The binder, a nanobody, covered a surface of the bacterial flagellar assembly factor FliW where aromatic and aliphatic side chains lay beside a polar, acidic loop. Every structure and binding effect described here was predicted by computation, not measured.

Target sequence: MKINTLQFGKLEYDENQIVKFPEGILGFEELKEYLLIKTDNELFYWLTSVDNPNVAFPLIGIRLIDSEFLEKPDSEAFGIVKLDKDPLNITVNLKAPVYINQEIKEGFQTVLDEDKYPVSYQLFKED

Starting nanobody: QVQLVESGGGVVQPGRSLRLSCAASGFRIRLFNMGWYRQAPGKQRELVARITPLGSKTNYADSVKGRFTISRDNSKNTMYLQMNSLKPEDTAVYYCAADGLLDPDNEVVYWGQGTQVTVSS

Here is the predicted structure of the unmutated complex.
């Protein structure tokens, strides 16, 4: 199978690499199938829609930010990254994590009830 | 403000060693690819060495493989370049760089001011 991505150009993939989101992602609920592509950096991923490759979400594992963040069994929690040309303005949505189980190739997004986790966590601001 | 400050440059004889340091302030390097670039007079700036955030991958220019070693200490917010068996052709200004987070174009985001390395008899 082949896909044209904005970030990587043409990619080949097997059907077993597709991560299914039965309820989709907020704002893009019709898009149910994604590829999880690890970046050269090795800490960041692109979650790219198979049906609409112009829709892609940069992801980072939330435990890199908060090592005590609760994950689900067999699933890693990711925050969607909001890119900016100035890295100090890059933020991560910790309020609405994306959970991915790579063993069964399924994921979902949920909105946390707690006030602790901001929508726009500044990823590179010095503590 | 964001700063990358190089140190450890100097004048040395061929065959000797130098260790460069790059201290970062205003941001944490722990999520960046980091790199060393160099520019000799009349030449274009070139990548010397690059290292991923956790140090799991390194890349070197062919001209320095086996002689130079890049490393990082994220807890000290500092990157290093160990330069062994120095040659006159290693003479250049050496720049510290933080570059491409998400690989869309691998552009350098922050540059240091540079430190001079001169290898001469």
């Amino acid at each position: 199978m082949k896909i044209n991505t904005l970030q990587f150009g043409k990619l080949e993939y097997d059907e077993n690499q597709i991560v299914k989101f039965p309820e989709g992602i907020l704002g893009f609920e019709e898009l149910k199938e994604y590829l999880l592509i690890k970046t050269d950096n090795e800490l960041f991923y692109w979650l790219t829609s198979v049906d609409n490759p112009n829709v892609a979400f940069p992801l980072i594992g939330i435990r890199l930010i908060d090592s005590e963040f609760l994950e689900k069994p067999d699933s890693e929690a990711f925050g969607i990254v909001k890119l900016d040309k100035d890295p100090l303005n890059i933020t991560v949505n910790l309020k609405a994590p994306v959970y991915i189980n790579q063993e069964i190739k399924e994921g979902f997004q949920t909105v946390l009830d707690e006030d602790k986790y901001p929508v726009s966590y500044q990823l590179f601001k010095e503590d | 403000q964001v700063q990358l400050v190089e140190s450890g440059g100097g004048v040395v004889q061929p065959g000797r060693s130098l260790r460069l340091s790059c201290a970062a302030s205003g941001f944490r390097i722990r999520l960046f690819n980091m790199g060393w670039y160099r520019q000799a007079p009349g030449k274009q700036r070139e990548l010397v060495a690059r290292i991923t955030p956790l140090g799991s991958k390194t890349n070197y220019a062919d001209s320095v493989k086996g002689r130079f070693t890049i490393s990082r200490d994220n807890s000290k917010n500092t990157m290093y370049l160990q330069m062994n068996s120095l040659k006159p052709e290693d003479t250049a200004v050496y720049y510290c760089a933080a570059d491409g987070l998400l690989d869309p174009d691998n552009e350098v985001v922050y540059w240091g001011q540079g430190t001079q390395v001169t290898v001469s008899s």

Numbering is sequential along each chain, not by an antibody scheme. All substitutions were in the binder, and FliW residues are marked as the target's.

## Step 1: D103H

Asp103 in CDR3 only grazed target Thr39. Once D103H was made, the predicted interaction was about as strong as before, and the starting design remained the running best. His103 found no lasting partner, suggesting that the negative charge had contributed little.

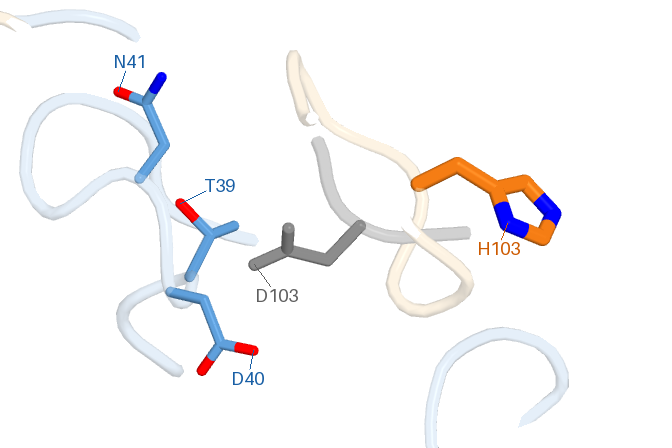
D103H near target Thr39, Asp40 and Asn41, with the old side chain gray, the new one orange and target residues blue. In every panel, a dashed line is a polar contact in that particular model; the text goes by what most predictions agree on, which may be fewer bonds.

## Step 2: L102K/D103I

Leu102 in CDR3 lay against target Phe44, Trp46, Pro58 and Leu83, its backbone hydrogen-bonded to Trp46, while Asp103 brushed target Thr39. L102K/D103I left the nanobody an about equally good predicted binder and was not kept. Lys102 held no stable contact, but Ile103 met target Gln7, Phe8, Thr39 and Trp46, and Leu101 shifted from target Phe124 to Phe44. The new nonpolar contacts may have offset those lost.

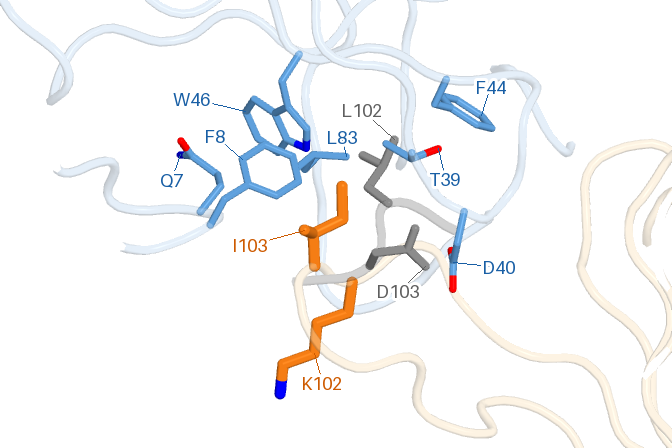
L102K/D103I among target Gln7, Phe8, Thr39, Phe44, Trp46 and Leu83.

## Step 3: G100L

Gly100 in CDR3 had no consistent contact with the target. The binder with G100L was predicted to outbind the running best by a wide margin and replaced it. Leu100 rested on target Phe124 and hydrogen-bonded through its backbone to target Asn41. Leu101 moved from target Phe124 to Asp40, and Leu102 lost its packing against target Trp46. Leucine probably buried the aromatic surface while steadying a flexible stretch of loop.

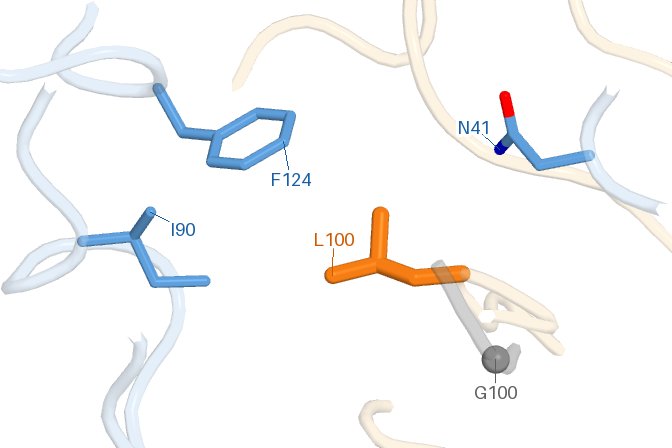
G100L with target Asn41, Ile90 and Phe124.

## Step 4: K57H/L100N

Lys57 in CDR2 now only skimmed target Glu42, while Leu100 engaged target Asn41 and Phe124. The model suggested that K57H/L100N left affinity far lower than before, and the pair was dropped. The complex could not be modelled reliably, so contacts offered no explanation. A polar amide would plausibly suit target Phe124 poorly, but His57 may have shared the blame.

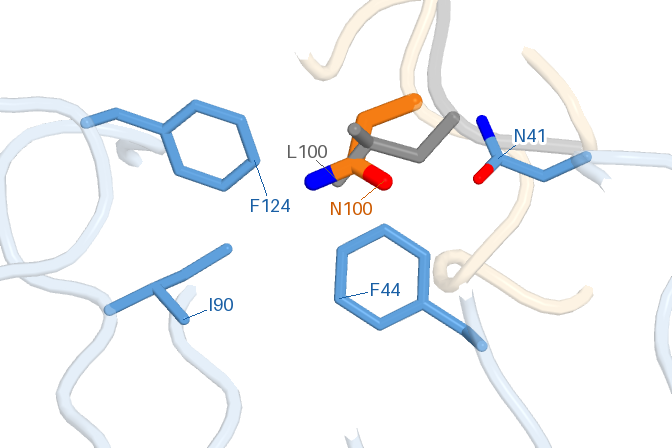
L100N with target Asn41, Phe44, Ile90 and Phe124.

## Step 5: R28M/K57Y

Arg28 in CDR1 lay along target Glu126, and Lys57 lightly touched target Glu42. Once R28M/K57Y was made, the modelled interaction was undermined, and the running best stood. Met28 stayed against target Glu126 and added a backbone-to-backbone hydrogen bond with target Phe124, while Tyr57 leaned on target Glu42. Removing positive charge near these glutamates may have outweighed the added contacts.

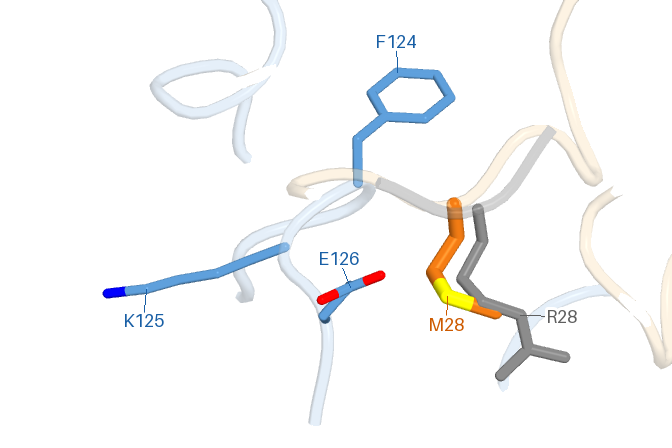
R28M beside target Phe124, Lys125 and Glu126.

## Step 6: F27Y

Phe27 in CDR1 made marginal contact with target Leu88, Phe124 and Glu126. F27Y left the nanobody a weaker predicted binder and was set aside. Tyr27 kept the same faint contacts, and Pro104 gained one with target Gln7, so the contacts did not explain the loss. The added hydroxyl may have been awkward to accommodate within CDR1.

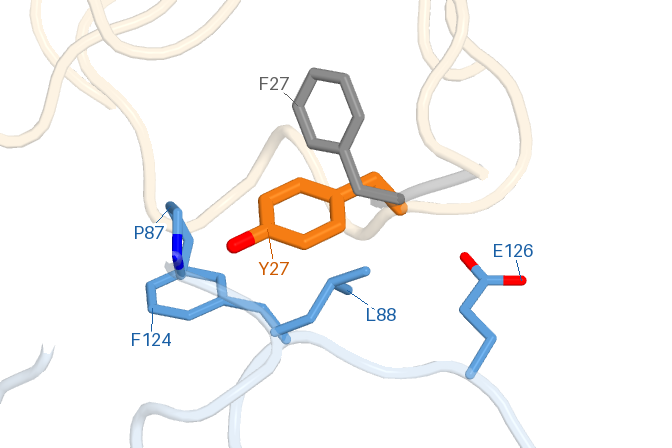
F27Y near target Pro87, Leu88, Phe124 and Glu126.

## Step 7: R28K/L100V

Arg28 contacted target Glu126, and Leu100 spanned target Asn41 and Phe124. The binder with R28K/L100V fell far short of the running best in the prediction and was discarded. Lys28 and Val100 still reached target Glu126 and Phe124, respectively, but the backbone bond from position 100 to target Asn41 disappeared. CDR3 also lost contacts with target Gln7 and Phe8, while Thr52 and Leu54 gained bonds to target Glu42. The shorter, β-branched valine may have displaced CDR3, although its effect was not isolated.

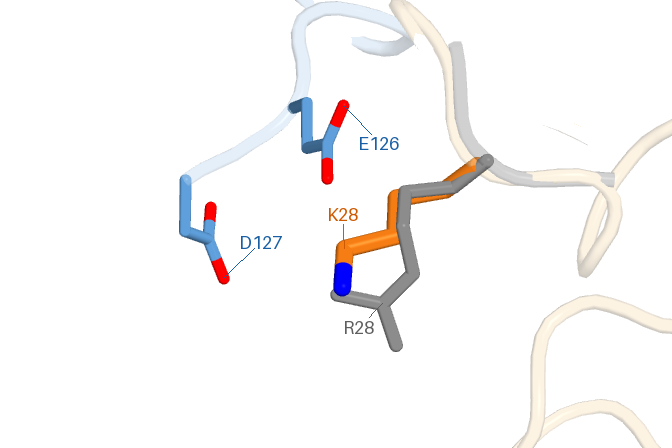
R28K beside target Glu126 and Asp127.

## Step 8: L31M/S56R

Leu31 in CDR1 sat against target Leu123 and Phe124, its backbone bonded to target Asn41, and Ser56 in CDR2 hydrogen-bonded to target Glu42. The model suggested that L31M/S56R left affinity about where it was, and neither was kept. Met31 retained the leucine's contacts and added target Leu43, Ile60 and Leu64, whereas Arg56 lost the hydrogen bond. A better-filled hydrophobic patch may have balanced the polar loss.

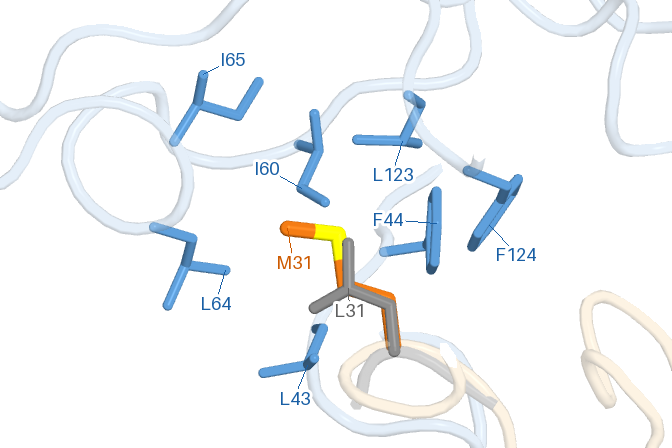
L31M among target Leu43, Ile60, Leu64, Leu123 and Phe124.

## Step 9: N33Y

Asn33 in CDR1 was just within reach of target Asp40 and Asn41. Once N33Y was made, the predicted interaction was severely undermined, and the substitution was rejected. No trustworthy binding geometry emerged to explain this. A large ring may simply have lacked room so close to the target loop.

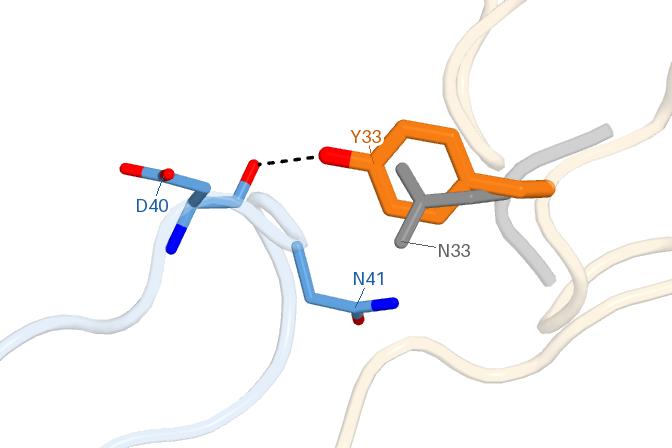
N33Y next to target Asp40 and Asn41.

## Step 10: K57T/D103G

Lys57 scarcely met target Glu42, and Asp103 rested against target Gln7. K57T/D103G left the nanobody a stronger predicted binder, and it became the running best. Thr57 and Thr52 both hydrogen-bonded to target Glu42, and Leu101 gained packing and a backbone-to-backbone bond with target Asn41. Gly103 only brushed target Gln7 and Phe8. A short hydroxyl side chain likely suited the carboxylate, and glycine may have relaxed CDR3, but the credit could not be divided.

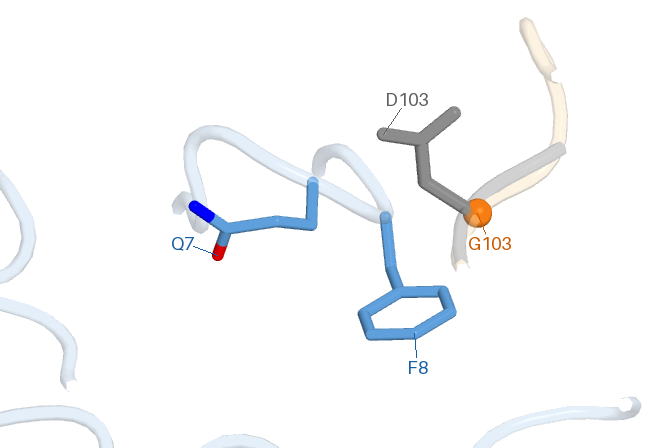
D103G near target Gln7 and Phe8.

## Step 11: L100V/L101V

Leu100 engaged target Asn41 and Phe124, and Leu101 lay over target Asp40 and Asn41. The binder with L100V/L101V was computed to underperform the running best badly and was dropped. Val100 touched target Pro87 and Phe124, but both valines lacked the backbone bonds to target Asn41. Thr57 lost its bond to target Glu42, which Pro53 and Leu54 now contacted. As in step 7, β-branching may have distorted the loop's fit.

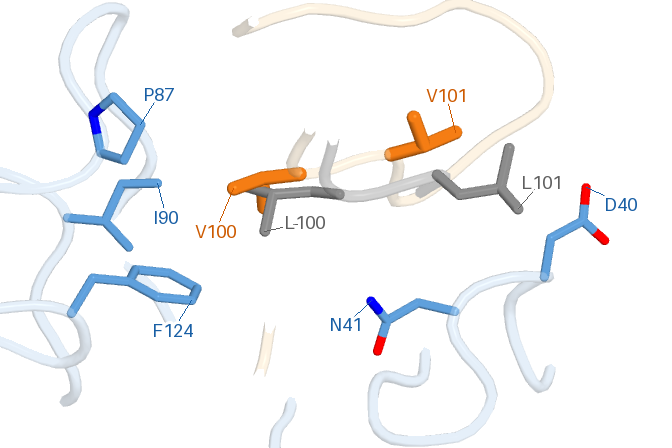
L100V/L101V with target Asp40, Asn41, Pro87 and Phe124.

## Step 12: N33M

Asn33 made only glancing contact with target Asn41. The model suggested that N33M left affinity lower than before, so asparagine stayed. Met33 pressed against target Asn41, while Leu101 lost its packing and backbone bond there, and Thr52 lost its bond to target Glu42. The longer side chain seemed to gain its contact at the expense of better ones.

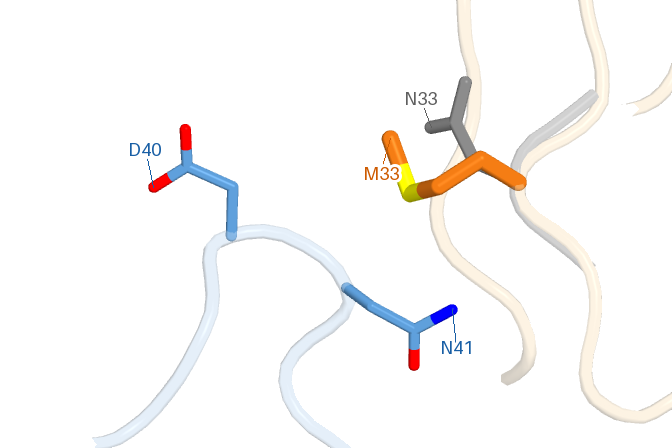
N33M next to target Asp40 and Asn41.

## Step 13: P104R

Pro104 in CDR3 lay against target Gln7 and Phe8. Once P104R was made, the predicted interaction was preserved much as in the running best, which was retained. Arg104 formed a backbone-to-backbone bond with target Gln7, and both touched target Phe8 and bonded to its backbone. Leu101 lost its packing on target Asn41. That loss, or the loss of proline's rigidity, may have cancelled the benefit of the new bonds.

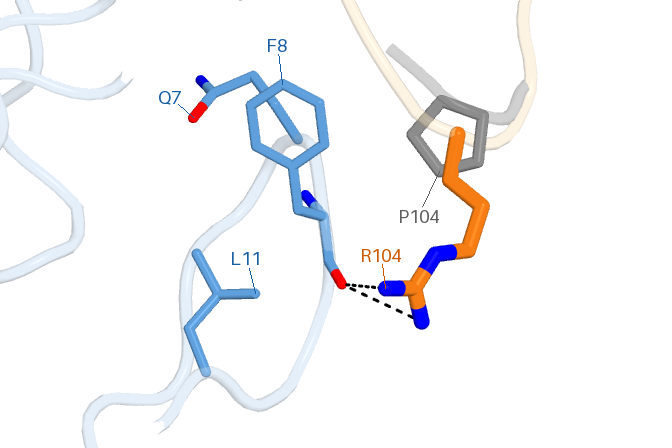
P104R with target Gln7, Phe8 and Leu11.

## Step 14: L101G/P104R

Leu101 covered target Asp40 and Asn41, bonding to the latter's backbone, and Pro104 touched target Gln7 and Phe8. L101G/P104R left the nanobody a stronger binder in the model, and both were carried forward. Arg104 repeated its contacts from step 13, while Gly101 merely skirted target Thr39, Asp40 and Asn41. Since P104R alone had been neutral, glycine made the difference, at least alongside Arg104. It may have eased loop strain or spared a leucine polar surroundings.

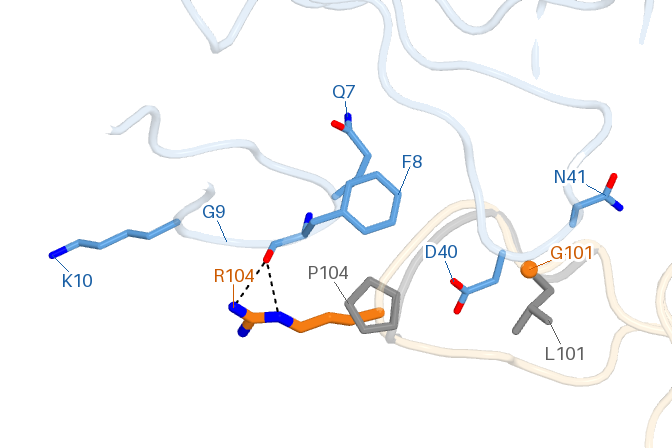
L101G/P104R with target Gln7, Phe8, Asp40 and Asn41.

## Step 15: L31F

Leu31 nestled against target Ile60, Leu123 and Phe124, with a backbone bond to target Asn41. The binder with L31F was predicted to outbind the running best and took its place. Phe31 kept exactly the same partners, so the gain probably came from the larger, flat ring filling this hydrophobic patch more completely.

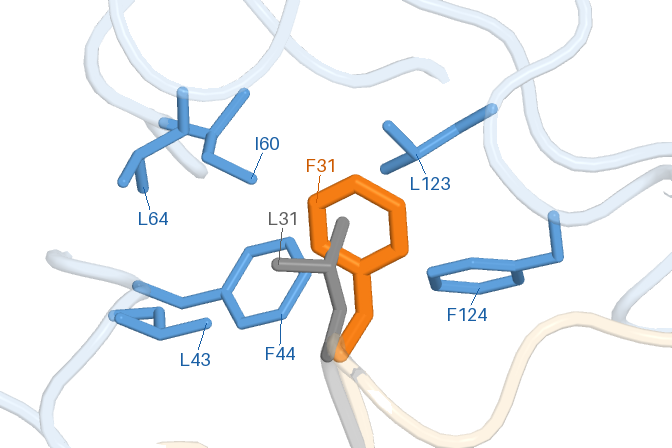
L31F among target Leu43, Phe44, Ile60, Leu123 and Phe124.

## Step 16: N33V/V108E

Asn33 grazed target Asp40 and Asn41, and Val108 in CDR3 had no regular target partner. The model suggested that N33V/V108E left affinity lower than before, and the pair was not adopted. Val33 met target Asn41, and Glu108 met target Lys85. Phe31, Leu102 and Arg104 gained contacts with target Leu43, Thr39 and Leu83, respectively, but Arg104 lost its backbone bond with target Gln7, and Val109 left target Pro87. Earlier results cast suspicion on position 33, though Glu108 could also have contributed.

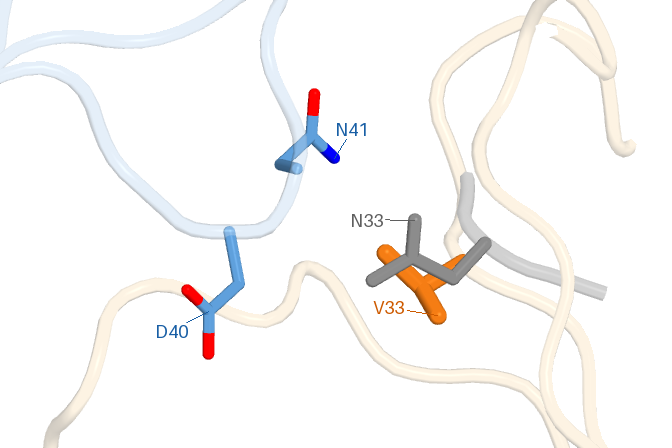
N33V next to target Asp40 and Asn41.

## The resulting design

The best design came from step 15 and carried L31F/K57T/G100L/L101G/D103G/P104R. Its predicted binding was far better than that of the start, and its interface was modelled with confidence.

Final nanobody: QVQLVESGGGVVQPGRSLRLSCAASGFRIRFFNMGWYRQAPGKQRELVARITPLGSTTNYADSVKGRFTISRDNSKNTMYLQMNSLKPEDTAVYYCAADLGLGRDNEVVYWGQGTQVTVSS

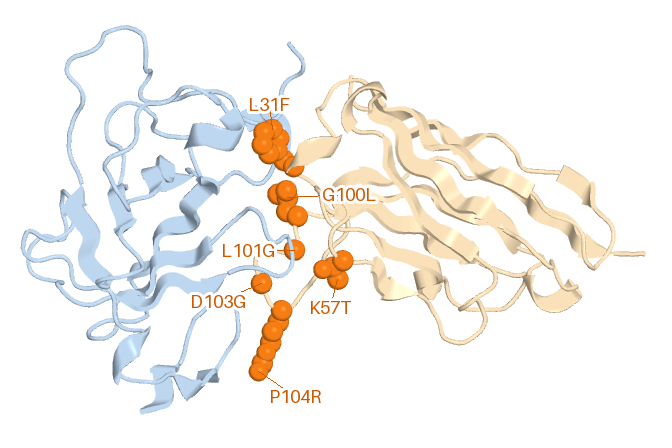
The whole final complex, with the target pale blue, the binder pale orange and side chains that differ from the start as orange spheres.

## What the predictions favored

The predictions favored large hydrophobic side chains around target Phe124: phenylalanine at binder position 31 and leucine at 100, each also bonding through its backbone to target Asn41. Target Glu42 was well served by the short hydroxyl side chains of Thr52, Ser56 and Thr57. In CDR3, glycines at 101 and 103 accompanied an Arg104 that bonded to the backbone of target Gln7 and Phe8.

Nonpolar contacts present from the start supported this core, though none was tested alone. Leu102 met target Phe44 and Leu83, Pro53 and Leu54 met target Leu43, and Phe32, Val109 and Tyr110 surrounded target Pro87.

The predictions argued against tyrosine at 27 and against bulky or hydrophobic replacements for Asn33. Valine or asparagine at 100 and replacements for Arg28 also fared poorly, though only ever in pairs. Extra contacts alone did not ensure better predicted binding, particularly when they came with the loss of existing hydrogen bonds.